# An antibody interface on a dynein light chain

The surface covered by this antibody Fv is a charged, helical patch bordered by proline-containing loops. It belongs to a dynein light chain from Oligohymenophorea.

Target sequence: MDSGSEEEVQIPENTPPYKVRYQDMDTKLVKDVVRKAEELFEKYPLENNVAVELVQWVKNQPQFKIGEGQWQCIIGENFGCSLTFDAKVLVFFDLESNRKSILLFKSG

Starting Fv: VH: EVQLVESGGGLVQPGGSLRLSCAASGYTFNYYAMNWVRQAPGKGLEWVGWIRINTGRTTYAADFKRRFTFSLDTSKSTAYLQMNSLRAEDTAVYYCAKSLGKDKSTGEREYVWGQGTLVTVSS VL: DIQMTQSPSSLSASVGDRVTITCSASQDVRNPLNWYQQKPGKAPKVLIYFASLLYSGVPSRFSGSGSGTDFTLTISSLQPEDFATYYCQQVYPDPYTFGQGTKVEIK

A model of the two together, with the target as the first chain:
């Protein structure tokens, strides 16, 4: 997406292993989300704790002040979903480390 | 049994260098951070920093940032702490410590500390 | 950096006493806070993680409470094996700072 030209300075190269199911978000932002998600799973005992913290973290990062609506997060294991939104920003991915599925998106 | 074993400690002169090893056994050496913590004789615990196993990303406490370097050899399930420009105040027992995430059978968090290796920096 | 301040720095207690140790953070650290027990010459042992969750194999006389900036470790009935130094550590943002420790001694 458009942020590619500004990304060349700050994008970290190494990212925890993950598999994207669906992505409507710049890839460098997806990688930031993946890094944070793995860190949060290390610290927080419950999936809803991780979801709360991920949303709060994303809300406070300048690079995630994109699109309209409010950040939402769903975390589970081997779930699917069908969402009907006008949402501009969404990523749905699996982490290899714990096989959790993370859906992060804006709605509103 | 999950174990972390530190090695490589010893006596070194000020200004010298030393590399510590932290060998992991009893689990897959794939994910989360390996932390380094030190304790000077008679003093409290001090966090040195971490390295993430699957990415190699590092973070150091400010006092160590220029002199200490973490690295990994994943084929040997081993983390390393390279210490340079050592000073007398670096004398301490150095530990590695790690969260293993959840135990799939119990659902509980697992944490492991090594037994420590003593570094003595003395003229 | 977030400073963690433990209180008291040391205490003397008898077997059977209720012991309370506090840990105060200079900034909000939410819930990622661990408590450790350390005996002389040994590595620290995790007692409590996430402020209040008891680590596997730790006796139920240990408990933790608190969130944000103020945290408490309680030993409901002190046993001979509990004479040790106790540390808190926040693990919310790096650097993951420890408290200075609380030494629990036999009276």
């Amino acid at each position: 997406m458009d942020s590619g030209s500004e990304e060349e300075v700050q994008i970290p190269e190494n990212t925890p292993p993950y598999k994207v199911r669906y992505q409507d978000m710049d890839t460098k932002l997806v990688k930031d989300v993946v890094r944070k998600a793995e860190e949060l799973f290390e610290k927080y005992p419950l999936e809803n704790n991780v979801a709360v913290e991920l949303v709060q973290w994303v809300k406070n990062q300048p690079q995630f002040k994109i699109g309209e609506g409010q950040w939402q997060c769903i975390i589970g294991e081997n779930f699917g979903c069908s969402l009907t939104f006008d949402a501009k920003v969404l990523v749905f991915f699996d982490l290899e480390s714990n096989r959790k599925s993370i859906l992060l998106f804006k709605s509103g | 049994e999950v174990q972390l074993v530190e090695s490589g400690g010893g006596l070194v002169q000020p200004g010298g260098s030393l590399r510590l090893s932290c060998a992991a056994s009893g689990y897959t050496f794939n994910y989360y951070a390996m932390n380094w913590v030190r304790q000077a004789p008679g003093k409290g615990l001090e966090w040195v920093g971490w390295i993430r196993i699957n990415t190699g990303r590092t973070t150091y406490a400010a006092d160590f940032k220029r002199r200490f370097t973490f690295s990994l050899d994943t084929s040997k399930s081993t983390a390393y702490l390279q210490m340079n420009s050592l000073r007398a105040e670096d004398t301490a027992v150095y530990y590695c410590a790690k969260s293993l995430g959840k135990d799939k059978s119990t659902g509980e968090r697992e944490y492991v500390w090594g037994q420590g290796t003593l570094v003595t920096v003395s003229s | 950096d977030i400073q963690m301040t433990q209180s008291p720095s040391s205490l003397s207690a008898s077997v059977g006493d209720r012991v309370t140790i506090t840990c105060s953070a200079s900034q909000d650290v939410r819930n990622p806070l661990n408590w450790y027990q350390q005996k002389p010459g040994k590595a620290p042992k995790v007692l409590i993680y996430f402020a209040s969750l008891l680590y596997s194999g730790v006796p139920s006389r240990f408990s933790g409470s608190g969130s944000g900036t103020d945290f408490t470790l309680t030993i409901s009935s002190l046993q001979p094996e509990d004479f040790a130094t106790y540390y808190c550590q926040q693990v919310y943002p790096d650097p993951y700072t420890f408290g200075q420790g609380t030494k629990v001694e036999i009276k």

All structures and outcomes here are computed predictions, not laboratory measurements. Numbering is sequential along each chain, and binder residues are marked heavy or light. Each mutant is built on and compared with the baseline, the best design so far.

## The heavy loops and the light-chain rim

Q: What happens when heavy Arg52Pro in CDR-H2 is paired with light Pro32Ile in CDR-L1?

A: The mutant is predicted to bind far worse. In the baseline, heavy Arg52 lies against target Glu39 and forms a salt bridge with target Glu42, while light Pro32 rests on target Tyr44. The mutant cannot be placed reliably, and the two effects cannot be separated.

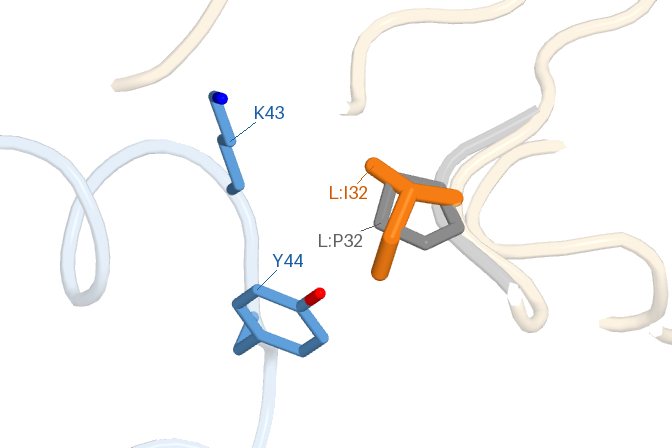
Light Pro32Ile is overlaid on the baseline pose, with the old side chain gray, the new one orange, and target Lys43 and Tyr44 blue. The close-ups each come from a single predicted structure, whose polar contacts are dashed; the text goes by what most predictions agree on, which may be fewer bonds.

Q: How does heavy Arg109Val in CDR-H3 fare?

A: It is far inferior by the score. The arginine hydrogen-bonds to the backbone of target Phe41 and Tyr44, whereas valine yields no dependable complex. A short, branched side chain probably loses those bonds without reaching far enough to offer anything in exchange.

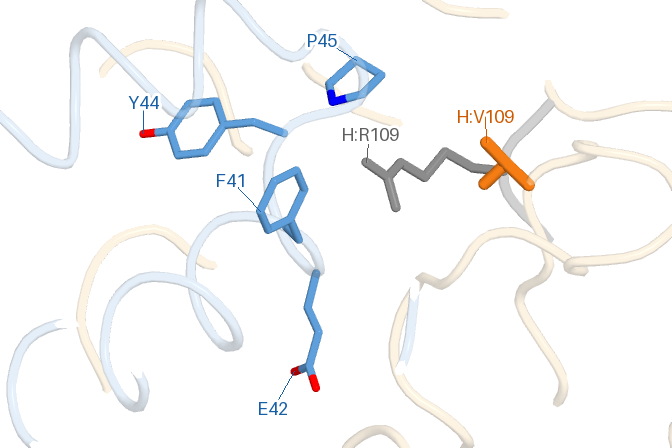
Heavy Arg109Val is shown with target Phe41, Glu42, Tyr44 and Pro45.

Q: What follows from heavy Tyr31Gly in CDR-H1?

A: Predicted binding is much worse. The tyrosine covers target Glu96 and Ser97, and without it the antibody's placement becomes uncertain. Glycine removes that contact surface and may also loosen the loop.

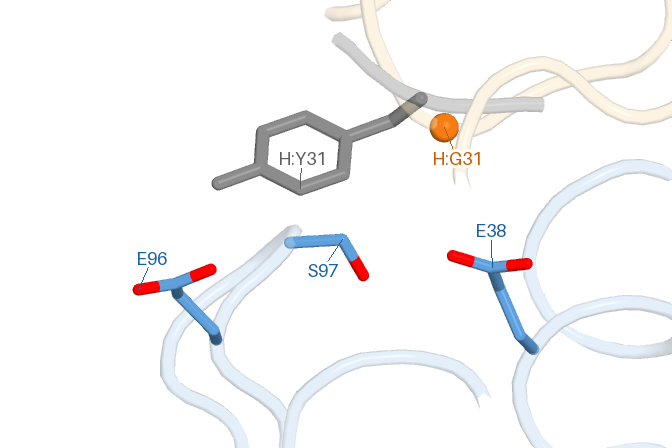
Heavy Tyr31Gly is overlaid on the baseline pose near target Glu38, Glu96 and Ser97.

Q: What does light Pro32Phe do on its own?

A: This mutant is far inferior by the score. Proline sits against target Tyr44, and no trustworthy arrangement emerges with phenylalanine. The site may need proline's compact shape, its restraint on the backbone, or both.

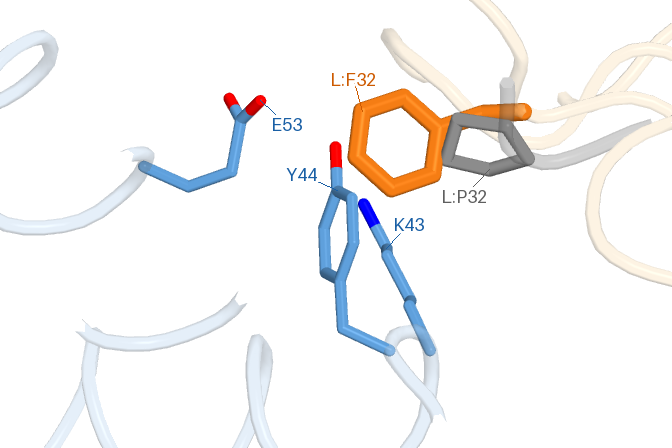
Light Pro32Phe is laid onto the baseline pose beside target Lys43, Tyr44 and Glu53.

Q: How does heavy Tyr31Asn fare together with light Phe50His in CDR-L2?

A: The pair is predicted to bind far worse. Heavy Tyr31 originally meets target Glu96 and Ser97, and light Phe50 meets target Tyr44 and Pro45. Smaller, more polar side chains plausibly cover these patches less well, but the new contacts are unresolved and neither substitution is isolated.

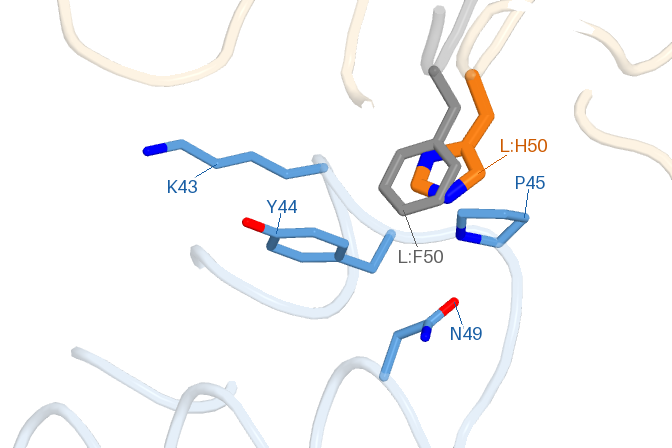
Light Phe50His appears with target Lys43, Tyr44, Pro45 and Asn49.

Q: What is the effect of heavy Arg52Met alone?

A: By the score, it is greatly inferior. Methionine is long and flexible like arginine but cannot form the salt bridge to target Glu42, and the complex has no reliable geometry. This suggests that positive charge matters beside target Glu39 and Glu42.

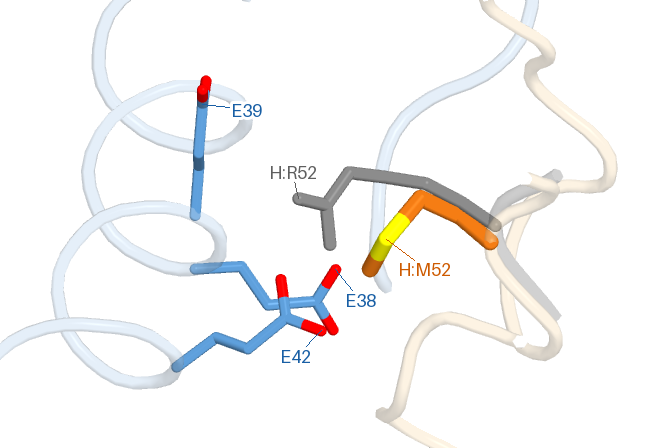
Heavy Arg52Met is overlaid on the baseline pose near target Glu38, Glu39 and Glu42.

## Around the charged helix

Q: What comes of combining heavy Arg57Phe in CDR-H2, heavy Arg109Phe, and light Tyr96Glu in CDR-L3?

A: The mutant is predicted to bind better, and all three substitutions enter the baseline. Heavy Arg57 sits near the like-charged target Arg35; phenylalanine removes that pairing and only grazes target Asn14. Heavy Phe109 trades backbone hydrogen bonds for contact along target Glu42, Lys43, Tyr44 and Pro45, coverage that valine presumably cannot supply. Light Glu96 replaces a hydrogen bond to target Lys43 with a salt bridge.

Nearby, light Tyr92 loses its backbone hydrogen bond to target Lys43, but now hydrogen-bonds to target Lys36 and touches target Glu39 and Leu40. Improved charge matching and packing are plausible causes, though no single substitution can take the credit.

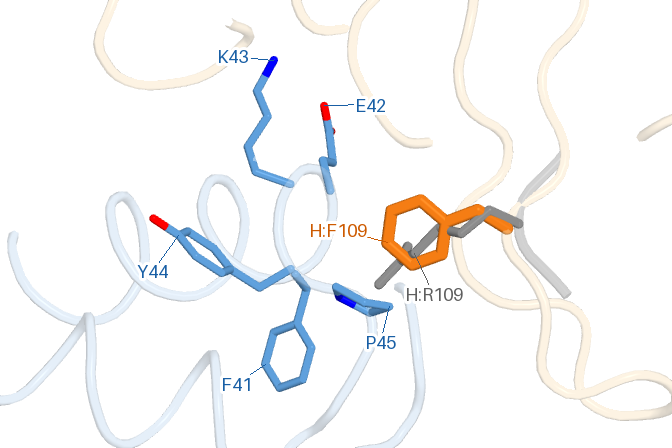
Heavy Arg109Phe is shown along target Phe41 through Pro45.

Q: How do light Pro32Val and, in CDR-L3, light Asp94His perform together?

A: They leave the design far inferior by the score. Histidine removes a negative charge near target Glu39, which looks helpful, while valine replaces the proline against target Tyr44. With no credible placement, the cause stays open, though the light Pro32Phe result casts suspicion on losing proline.

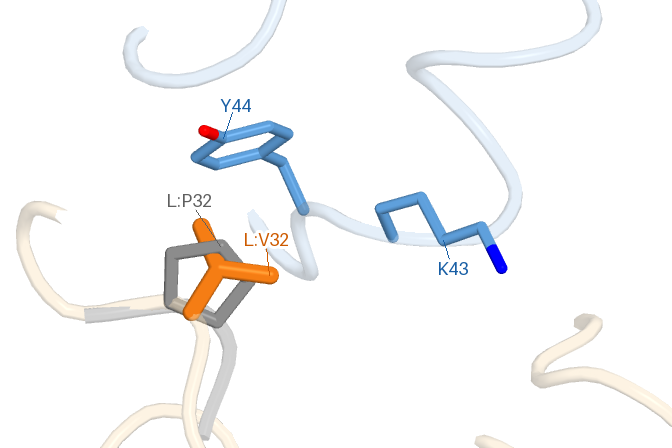
Light Pro32Val is laid onto the baseline pose beside target Lys43 and Tyr44.

Q: What about heavy Tyr31Arg with light Tyr49Phe in the framework and light Tyr92Phe in CDR-L3?

A: Much worse binding is predicted. In the baseline, heavy Tyr31 touches target Ser97, light Tyr49 has no consistent contact, and light Tyr92 hydrogen-bonds to target Lys36. Losing the heavy Tyr31 ring or the light Tyr92 hydroxyl could matter, but the mutant's structure is too uncertain to tell.

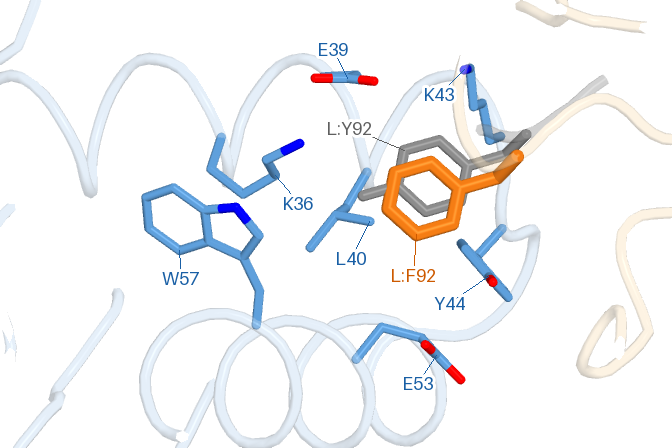
Light Tyr92Phe appears among target residues including Lys36, Glu39, Leu40, Lys43 and Tyr44.

Q: Where does light Glu96Trp leave the design?

A: It is predicted to bind far worse. Tryptophan cannot keep the salt bridge to target Lys43, and no convincing complex forms. Since tyrosine is accommodated here in the starting design, bulk or the loss of a suitable polar partner may matter alongside charge.

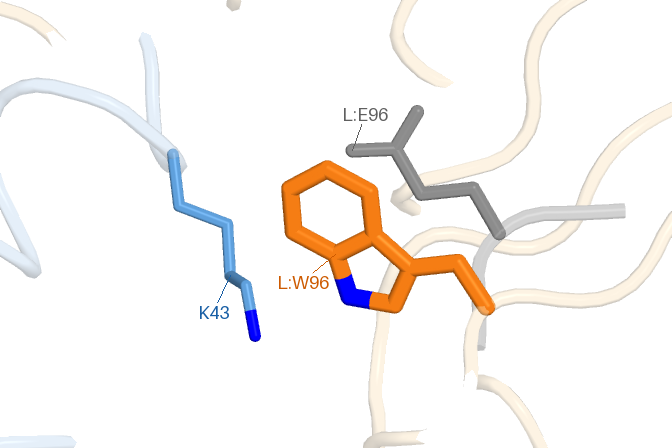
Light Glu96Trp is shown with target Lys43.

## The heavy loops and the proline-containing borders

Q: What results from heavy Ala33His in CDR-H1, heavy Thr55Leu in CDR-H2 and light Leu53Val in CDR-L2?

A: The combination is greatly inferior by the score. Heavy Ala33 and Thr55 use their backbones to hydrogen-bond to target Glu42 and Asn14, respectively, and light Leu53 leans on target Pro45. Larger heavy-chain residues might displace those backbones, and valine might fall short of the proline, but no reliable structure distinguishes these possibilities.

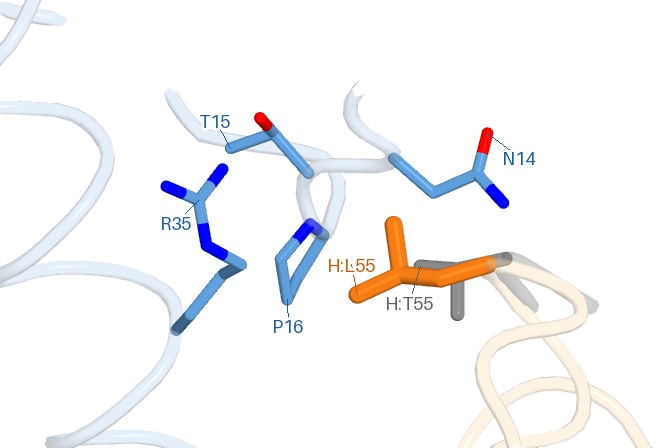
Heavy Thr55Leu is overlaid on the baseline pose near target Asn14, Thr15, Pro16 and Arg35.

Q: How does the CDR-H2 pair heavy Asn54Phe and heavy Phe57Ile compare?

A: It is predicted to bind worse. Heavy Phe54 keeps contact with target Pro17 and reaches target Ser97, but loses the hydrogen bond to target Glu38. Heavy Ile57 settles against target Asn14.

Elsewhere, heavy Trp50 gains contact with the target helix, while heavy Tyr32 and Phe109 lose touch with target Glu42, and heavy Lys102 loses its hydrogen bond to the backbone of target Pro45. These losses may outweigh the gains, whichever substitution causes them.

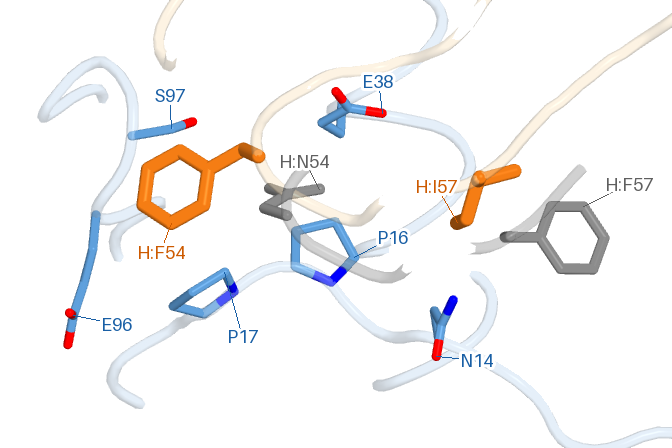
Heavy Asn54Phe and Phe57Ile appear with target Asn14, Pro16, Pro17, Glu38, Glu96 and Ser97.

Q: What happens with heavy Tyr32Val in CDR-H1 plus heavy Phe109Trp?

A: The score marks this mutant as inferior. Heavy Val32 only brushes target Glu42, where tyrosine makes fuller contact. Heavy Trp109 retains just Pro45 from the target stretch that phenylalanine covers, and heavy Lys102 and light Leu53 lose their contacts with that proline. Either change in shape could disturb the fit.

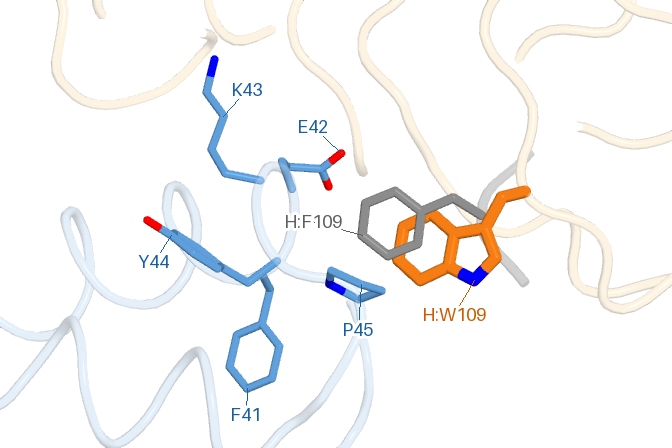
Heavy Phe109Trp is shown along target Phe41 through Pro45.

Q: What do heavy Ser99Thr and heavy Glu108Arg, both in CDR-H3, do together?

A: The mutant is superior by the score, so both are carried forward. Threonine's extra methyl group appears to turn a glancing contact with target Glu42 into a fuller one. Heavy residue 108 has no persistent target contact before or after, so contacts do not explain any share it has in the gain.

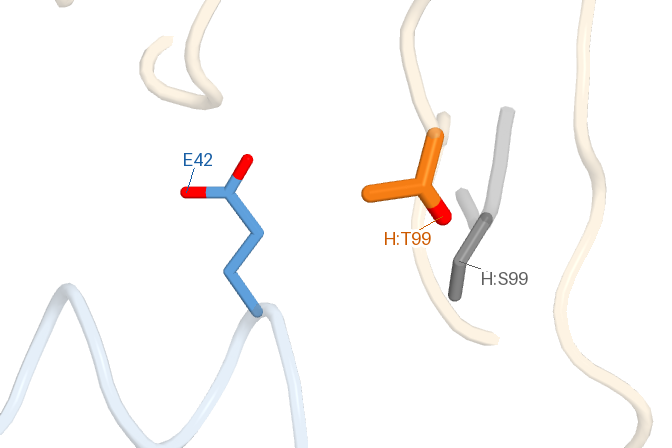
Heavy Ser99Thr is shown beside target Glu42.

Q: How does heavy Asn54Gly fare alone?

A: It is predicted to bind better and becomes the baseline. Asparagine touches target Pro16 and Pro17 and hydrogen-bonds to target Glu38, whereas glycine merely skims target Thr15. However, heavy Tyr32 now hydrogen-bonds to target Glu38 through its backbone and lies against that residue and target Ser97. Removing the side chain may let CDR-H1 settle closer, which would also fit the poorer result of the mutant carrying bulky heavy Phe54.

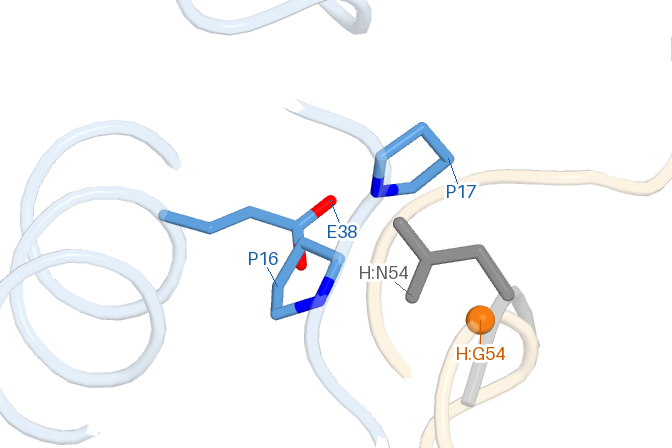
Heavy Asn54Gly appears with target Pro16, Pro17 and Glu38.

## The whole interface

The best design carries heavy Asn54Gly, Arg57Phe, Ser99Thr, Glu108Arg and Arg109Phe, with light Tyr96Glu. It is predicted to bind far better than the starting Fv, and its interface is modelled with confidence.

Final Fv: VH: EVQLVESGGGLVQPGGSLRLSCAASGYTFNYYAMNWVRQAPGKGLEWVGWIRIGTGFTTYAADFKRRFTFSLDTSKSTAYLQMNSLRAEDTAVYYCAKTLGKDKSTGRFEYVWGQGTLVTVSS VL: DIQMTQSPSSLSASVGDRVTITCSASQDVRNPLNWYQQKPGKAPKVLIYFASLLYSGVPSRFSGSGSGTDFTLTISSLQPEDFATYYCQQVYPDPETFGQGTKVEIK

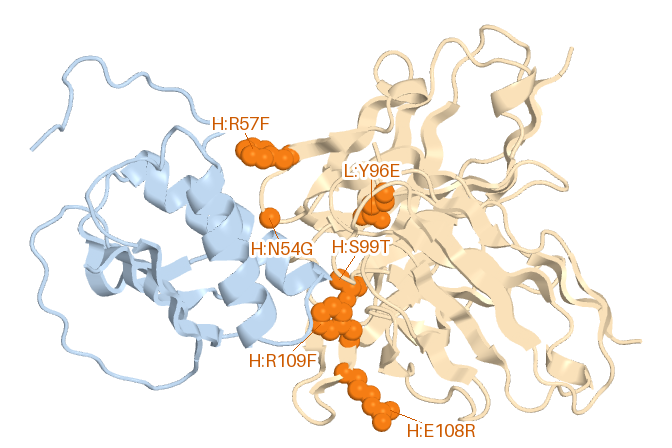
The final complex shows the target in pale blue and the binder in pale orange, with side chains that differ from the start as orange spheres.

The predictions favor complementary charges on the target helix: heavy Arg52 for target Glu42, and light Glu96 for target Lys43. Light Arg30 also pairs with target Glu53, though it is never varied.

Around these charges they favor rings: heavy Tyr31 against target Glu96 and Ser97, heavy Tyr32 and light Tyr92 along the helix, and heavy Phe109, light Pro32 and light Phe50 around target Tyr44 and Pro45. Of these, only heavy Tyr31 and light Pro32 are tested by replacing the ring alone. Glycine is preferred at heavy position 54, while support for heavy Phe57, Thr99 and Arg108 comes from combined substitutions.

The predictions argue against neutralizing heavy Arg52, stripping the ring from heavy Tyr31, replacing light Pro32, or putting valine at heavy 109 or tryptophan at light 96. They allow a hydrogen bond to be given up where the surrounding loops appear to fit the target better without it.